Designing a minibinder against the protein B1L550

The site on the target, the protein with UniProt accession B1L550, poses a mixed chemical problem. A binder must cover exposed hydrophobic side chains, offer partners to backbone hydrogen-bonding groups, and accommodate nearby charges of both signs.

Target sequence: MRLPEELLERARDIHSEAPSHRIKLDRVGSFGLKVPVEFKGFLLLAEADVWVSLPEGRRGVDLSRQVEAIYELSNPPKDPFSLCREAAISLLEKLNYADSSGVSIRFDAPLQDGESLKYYGVEISSIASDEIINKIRVEILGMTACPCTAELIRAYKSSEIAATHTQRSLGILEVSTKAEHPDPDKLASIIERAMSSPLRTYTKRPDEGGLVIRSLSNARLAEDVVREMIHLFLEEFGHLPEDTHILAAVRSMESVHMHDIYAERSFSLDEIRKEISSH

Starting binder, 98 residues: SEEELERLADEFRELAERLGYDEIEVTREGNRFTVEAERNGVRIRITVTRDGEEIRVTVEIEKDGRRIRFLYVFTSPEKLEKILKEIERIIRLWLEEE

Structure prediction before any mutation:
């Protein structure tokens, strides 16, 4: 059923009224929208949140315009990074009472793994006001091998046993910057290169043996995985604005423990350069 | 090179032309150029700086007293075409009211 449009002339515009309590709101939006995106030739289903700020003098947000804005830009499906930045800017223009707008988009990114695919988690956001701040979080699993146990076993019977525990570890890089979103594949590569070995969708026995030997030859503490992630990030993305903020972290699902190990460092590019140059 | 900077300036002048701007001012100063134009109350200012192989593009759009500024930083010439298309789409959103 469609009601007559003439009723719009007679109904109060509730959203444009002043509220009883004049309190500004930071985020008013529509969350959990399903949107199609295209990433490297793949059509993916992503989840999006859209919002704007609401000034103290305005009672409500035109929520249907928020949803319409992102869906119009997502048809036909396109690159999620462009969609995120464009939608944030579009919302700010379309909802002119807002001081800021925001969009977040989450999806699992495909990555070639031999003849198969593996996936890693991506969440991006763009927050627009008089400037735009773009954020990307990448999460990917890798393999870590404990160097402490490896050394202990070598010392025990050095010629008989070469072993240590290996486990899956979740690597995390999060970047907040005024420049466009960094390439998620490069962030995922940084995380994998910092690990003892990448994980594979499957391996045959000769390849599996090689993977294990690689991980043993590249055994690293979780702390050193984080340090290596930071080093590699600075090599690849040191050109970003100095106020770019990064979080690097590892959660290791230690195979010999009932619990996980976690290591984390957050920093701005300006901060970390001063820290490194002081040594 | 001077030739590469001139090609970049031409690309951004053509971008403004595709958006319907007809009084486009391009100012050059060393390794930097600025494209300025106004149409239907929408002012744009695109500043491009080339420092070695690094290209920085700052876009400012102003409409009805509201201004937004955003930035691209890249070294790969392959990214230029995608960035031009994205900038064009963004400015078109601000030129088109709805």
């Amino acid at each position: 059923m469609r009601l007559p449009e003439e009723l719009l002339e007679r109904a109060r515009d509730i959203h444009s009224e002043a509220p009883s309590h004049r309190i500004k709101l930071d985020r008013v939006g529509s969350f959990g929208l399903k949107v199609p995106v295209e990433f490297k030739g793949f059509l993916l289903l992503a989840e999006a949140d859209v919002w704007v700020s609401l000034p103290e003098g305005r009672r409500g947000v035109d929520l249907s315009r928020q949803v319409e804005a992102i869906y119009e830009l997502s048809n036909p499906p396109k690159d999620p990074f462009s969609l995120c930045r464009e939608a944030a800017i579009s919302l700010l223009e379309k909802l002119n009472y807002a001081d800021s707008s925001g969009v977040s988009i989450r999806f699992d990114a495909p990555l070639q793994d031999g003849e198969s695919l593996k996936y890693y988690g991506v969440e991006i956001s763009s927050i627009a006001s008089d400037e735009i701040i773009n954020k990307i979080r990448v999460e990917i699993l890798g393999m870590t091998a404990c160097p402490c146990t490896a050394e202990l076993i070598r010392a025990y019977k050095s010629s008989e046993i070469a072993a240590t525990h290996t486990q899956r570890s979740l690597g995390i890089l999060e970047v907040s910057t005024k420049a466009e979103h960094p390439d998620p594949d490069k962030l995922a590569s940084i995380i994998e290169r910092a690990m003892s070995s990448p994980l594979r969708t499957y391996t045959k026995r000769p390849d599996e043996g090689g993977l294990v030997i690689r991980s043993l030859s590249n055994a690293r503490l979780a702390e050193d995985v984080v340090r290596e992630m930071i080093h590699l990030f600075l090599e690849e993305f040191g050109h970003l604005p100095e106020d770019t903020h990064i979080l690097a972290a590892v959660r290791s699902m230690e195979s010999v423990h009932m619990h996980d190990i976690y290591a984390e460092r957050s920093f701005s590019l300006d901060e970390i350069r001063k820290e490194i140059s002081s040594h | 090179s001077e030739e590469e900077l001139e090609r970049l300036a031409d690309e951004f002048r053509e971008l403004a032309e595709r958006l319907g701007y007809d009084e486009i001012e391009v100012t050059r100063e060393g390794n930097r150029f600025t494209v300025e134009a106004e149409r239907n109350g929408v002012r744009i200012r695109i500043t491009v700086t080339r420092d070695g192989e690094e290209i920085r593009v700052t876009v400012e759009i102003e409409k009805d007293g509201r201004r937004i500024r955003f930035l691209y930083v890249f070294t790969s010439p392959e990214k230029l075409e995608k960035i031009l298309k994205e900038i064009e789409r963004i400015i078109r959103l601000w030129l088109e009211e709805e």

All structures and binding effects described here come from computational prediction, not from experiments.

At the start, the binder's fifth strand makes backbone hydrogen bonds with target Asp130 and Glu180, while its second helix lies against the target helix bearing Glu86, Ile89 and Glu93. Each variant is made from and compared with the current lead, the best design up to that point.

What does Thr27Val/Thr34Ile/Trp94Phe do to the starting design?

Result: The variant ranks far worse and is dropped. Beforehand, neither threonine has a lasting target contact, and binder Trp94 rests against target Ile89 and Glu93. The new contacts are unknown, so the loss cannot be assigned to one substitution.

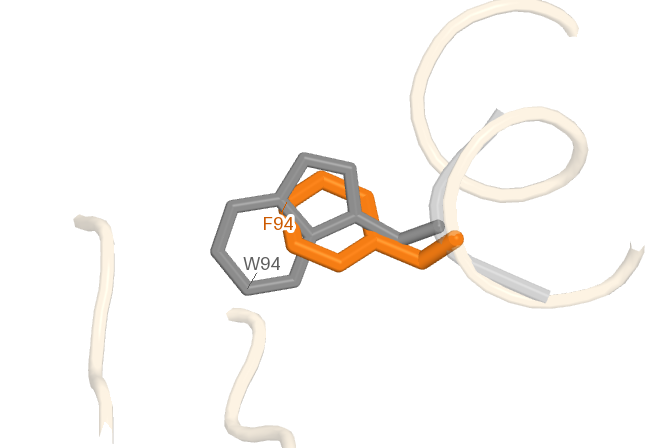
Trp94Phe, with the old binder overlaid on the new pose, the old side chain gray and the new one orange; target residues, blue in close-ups, are too distant to appear. These views use one predicted model apiece and draw its polar contacts as dashes; some don't hold up in repeat predictions, and the text doesn't count them.

How does Trp94Phe fare alone?

Result: It is predicted to strengthen binding and becomes the current lead. On the second helix, Phe94 keeps the contacts with target Ile89 and Glu93. Binder Ile68 now meets target Ile132 and binder Leu93 meets target Ser90, although binder Arg66 stops packing against target Asn96. The smaller ring may let the surfaces settle together. This also implicates the threonine substitutions, alone or in combination with Phe94, in the previous loss.

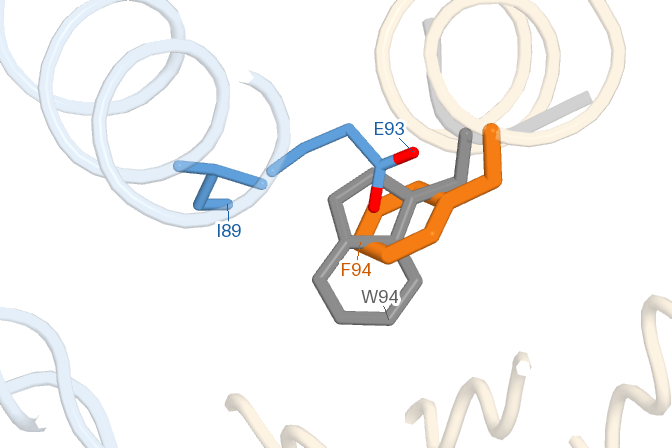
Trp94Phe beside target Ile89 and Glu93.

What follows from Leu71Glu/Val73Arg in the fifth strand?

Result: The modelled interface deteriorates slightly, and the current lead stands. Both positions keep their backbone hydrogen bonds to target Glu180. Arg73 retains valine's contact with target Ala179, adds Pro241 and hydrogen-bonds to the His239 backbone. Glu71, however, loses leucine's packing against target Lys178 and Ala179, which may outweigh those gains.

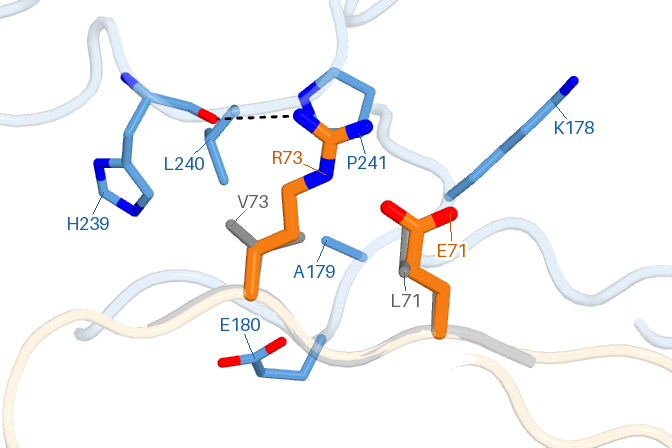
Leu71Glu/Val73Arg with target Lys178, Ala179, Glu180, His239 and Pro241.

How does Arg39Lys/Asn40Asp/Val42Lys compare?

Result: The ranking is essentially unchanged, and the variant is not kept. These positions, around the loop joining the second and third strands, hold no stable target contact before or after. Elsewhere, packing gains and losses appear to cancel.

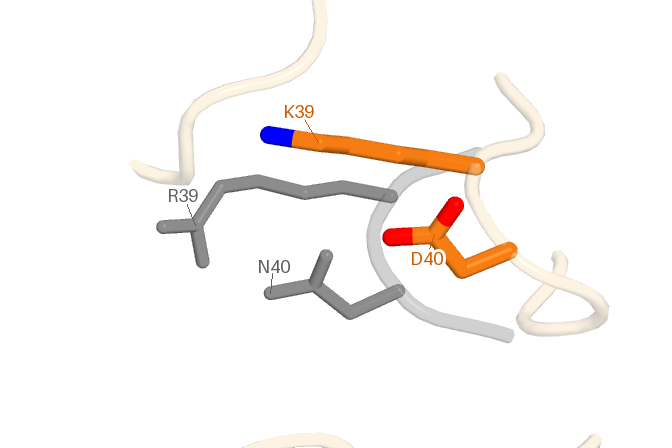
Arg39Lys/Asn40Asp, with no target residue near enough to show.

What is the effect of reversing a charge on the second helix with Arg92Glu?

Result: The predicted effect is negative, so Arg92 stays. Neither side chain engages the target steadily. Binder Glu98 gains a salt bridge to target Arg65, but binder Arg66 loses its hydrogen bond to the target Leu92 backbone, and binder Ile68 leaves target Ile132. The cost therefore seems indirect.

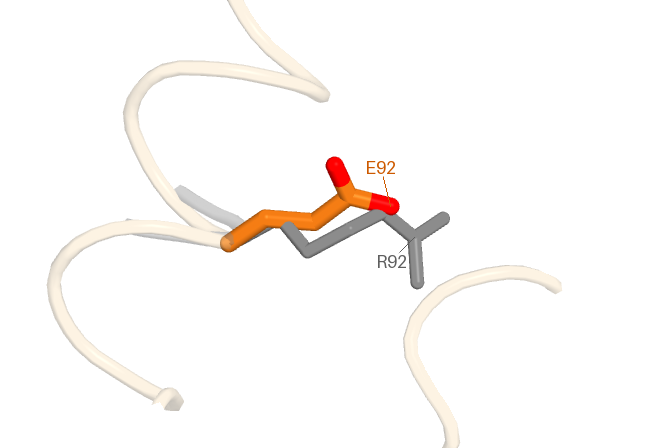
Arg92Glu, with no target residue in range.

Where does Ser76Asp/Ile83Tyr rank?

Result: It ranks about level with the current lead and is set aside. Loop position 76 has no regular target partner in either form. On the second helix, Ile83 only grazes target Glu180, whereas the longer tyrosine packs against it and forms a hydrogen bond. That gain may be offset as binder Arg66 loses its hold on target Leu92 and binder Lys82 approaches the similarly charged target Arg85.

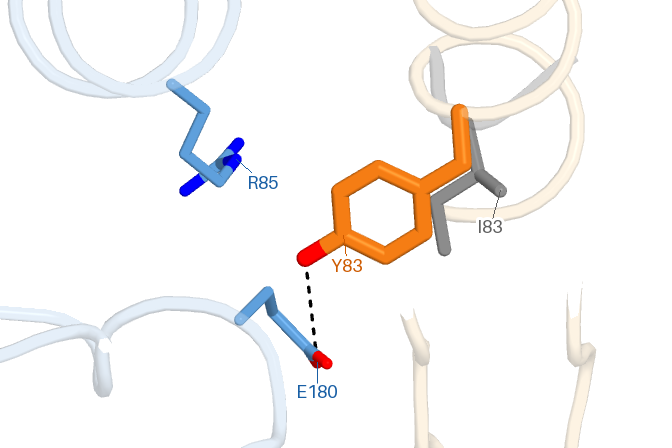
Ile83Tyr with target Arg85 and Glu180.

What happens with Lys63Asn/Phe94His?

Result: The variant ranks far worse and is discarded, with no reliable placement on the target. In the current lead, Lys63 on the fourth strand forms a salt bridge with target Glu93, and Phe94 covers target Ile89 and Glu93. Asparagine removes the charge and histidine makes the ring more polar, so either or both could undermine this patch.

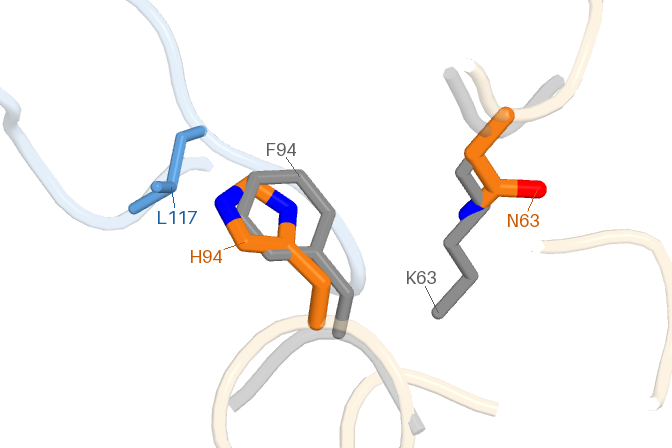
Lys63Asn/Phe94His with target Leu117, the old binder overlaid on the new pose.

What does Ser76Asp/Glu98Arg change?

Result: The predicted effect is slightly positive, and this becomes the current lead. Position 76 still lacks a steady contact. At the binder's C-terminus, Glu98 has none either, while Arg98 just brushes target Arg65. A glancing approach between two positive side chains does not explain the gain.

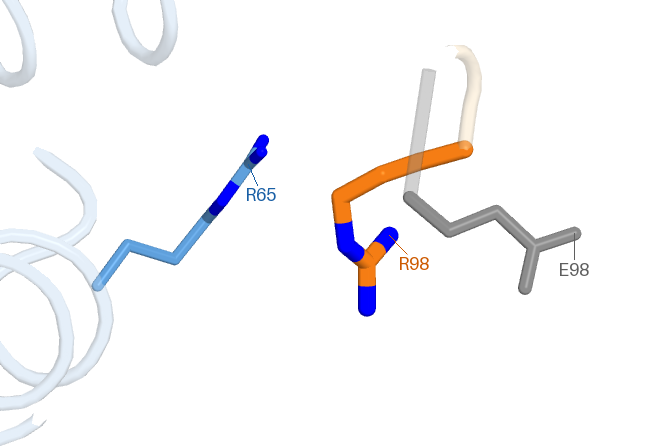
Glu98Arg near target Arg65.

How does the design respond to Asp76Ser/Lys85Glu/Arg98Glu?

Result: Binding is predicted to weaken slightly, and the current lead stands. Positions 76 and 85, the latter on the second helix, have no lasting target contact either way. Position 98 loses its light touch on target Arg65, and binder Arg66 loses its hydrogen bond to target Leu92. Undoing the two substitutions just adopted could account for the decline.

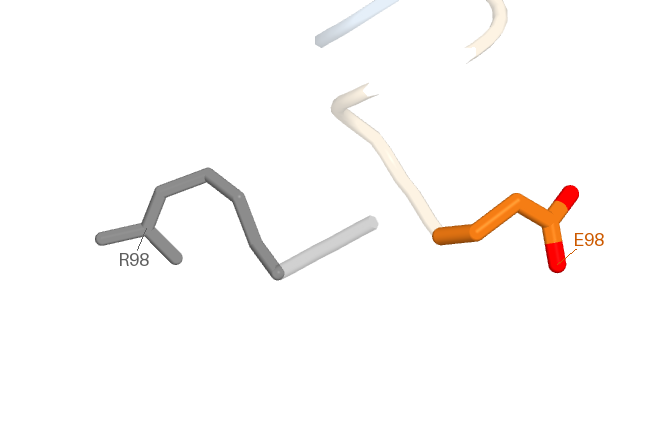
Arg98Glu, with the old binder overlaid on the new pose and no target residue close enough to draw.

What about Asp76Ser/Leu95Phe/Arg98Glu?

Result: The modelled interface deteriorates, and the variant is dropped. Neither residue at helix position 95 engages the target steadily, nor do Ser76 and Glu98. Binder Ile68 shifts from target Ile89 to Leu92, binder Phe94 leaves target Glu93, and binder Glu86 stops packing against the target's own Glu86. A bulky neighbour for Phe94 may disturb how the helix sits, adding to the cost of the reversions.

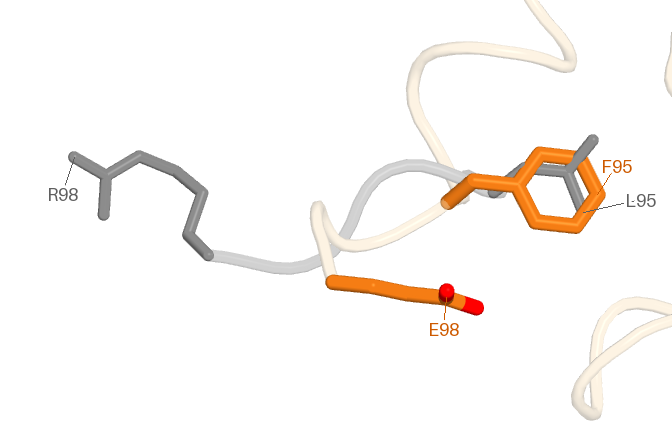
Leu95Phe/Arg98Glu, with the old binder overlaid on the new pose and no target residue in range.

How does Thr75Asp/Asp76Ser/Arg98Glu fare?

Result: It ranks slightly worse and is not kept. Moving the negative charge one place along the loop creates no stable contact, and position 98 again loses its brush with target Arg65. The reversions alone may explain a loss this small.

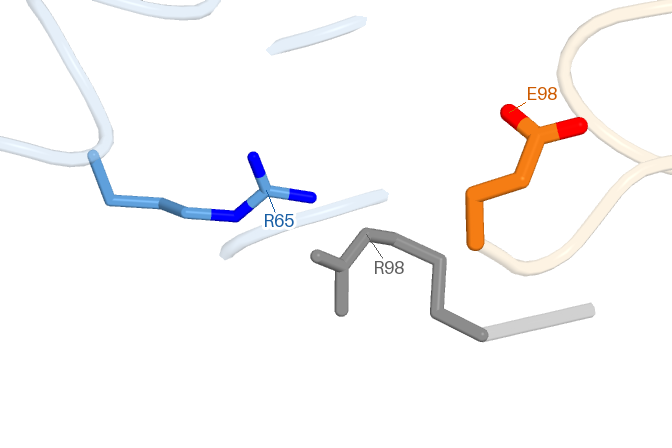
Arg98Glu with target Arg65.

What comes of Val42Ile/Asp76Ser/Arg98Glu?

Result: The predicted effect is negative, leaving the current lead in place. Position 42, on the third strand, has no consistent target partner with either side chain, and only the faint contact of Arg98 with target Arg65 disappears. The contacts do not explain the size of this loss.

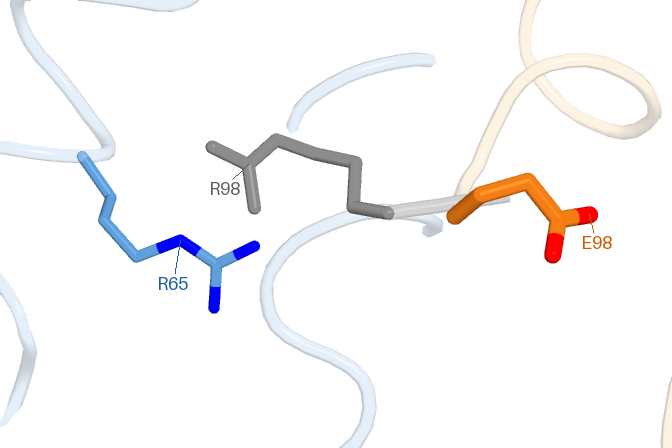
Arg98Glu and the target's Arg65.

What is the effect of Asn31Asp/Thr47Glu?

Result: Predicted binding is about the same, and the current lead is retained. Loop position 31 and third-strand position 47 make no steady target contact before or after, which probably explains why the added negative charges are tolerated.

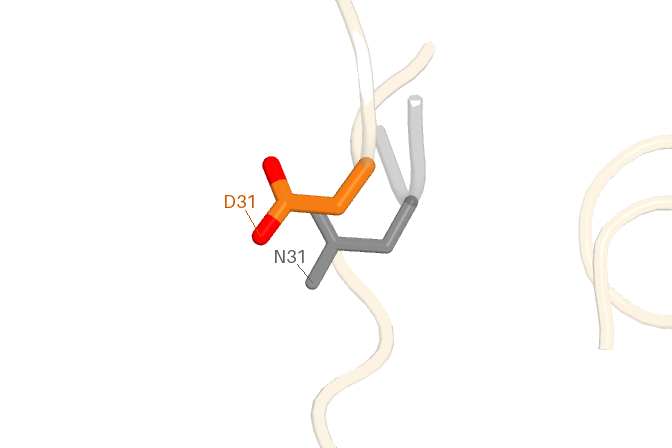
Asn31Asp, with no target residue near enough to show.

Where does Glu60Thr/Phe74Ile/Ile83Tyr rank?

Result: It ranks better and becomes the current lead. Tyr83 packs against target Glu180, where Ile83 has no steady hold. Fifth-strand position 74 only skims Glu180 with either side chain, and fourth-strand position 60 stays without a regular partner. Binder Thr75 now meets target His239, and binder Arg98 meets target Glu93. Since Tyr83 brings no net gain in the earlier variant, the smaller Ile74 may help accommodate it, but no single substitution can be credited.

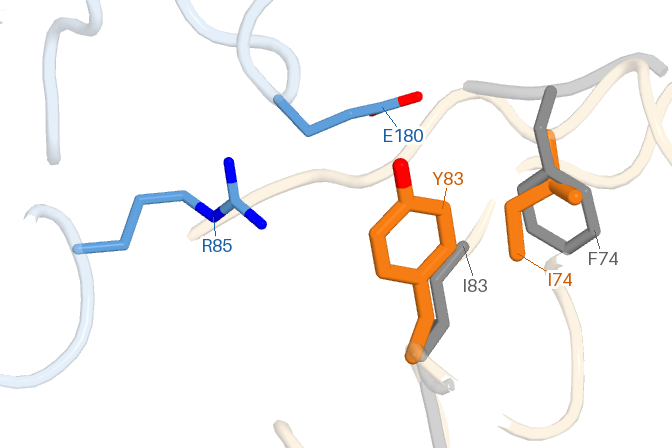
Phe74Ile/Ile83Tyr with target Arg85 and Glu180.

This variant is the best design overall and ranks far better than the start. It carries Glu60Thr/Phe74Ile/Ser76Asp/Ile83Tyr/Trp94Phe/Glu98Arg, and its interface is predicted with confidence.

Final sequence: SEEELERLADEFRELAERLGYDEIEVTREGNRFTVEAERNGVRIRITVTRDGEEIRVTVTIEKDGRRIRFLYVITDPEKLEKYLKEIERIIRLFLEER

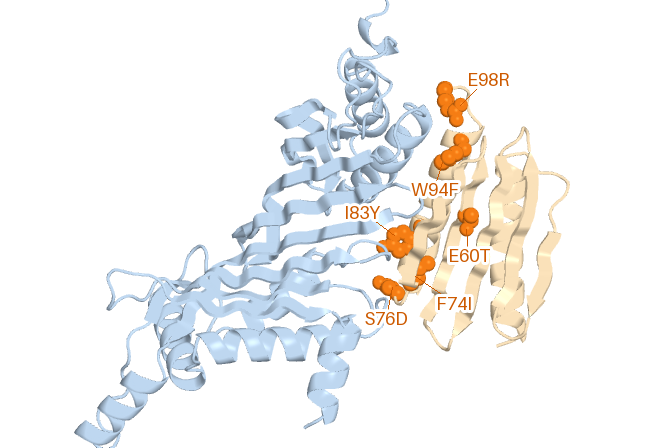
The final complex, with the target pale blue, the binder pale orange and side chains that differ from the start as orange spheres.

For this target, the predictions favor a strand that bonds to the target backbone at Asp130 and Glu180, with hydrophobic binder residues Leu71 and Val73 against target Ala179. They also favor nonpolar side chains at binder positions 68, 70, 90 and 94 around target Ile89. Phenylalanine over tryptophan at 94 is the only gain traced to a single substitution.

Around that core, the favored design sets binder Tyr83 against target Glu180 and uses binder Arg66 to hydrogen-bond with the target backbone at Leu92, Asn96 and Ala98. Positive binder side chains meet the target's acids: Lys63 and Arg98 pair with Glu93, Arg69 with Glu131, Lys79 with Asp183, and Lys82 with Asp79.

The predictions disfavor charging binder positions 71 and 73 together, or removing Lys63 while making position 94 polar. They also call for care outside the contact surface, where a substitution such as Arg92Glu can still weaken modelled binding.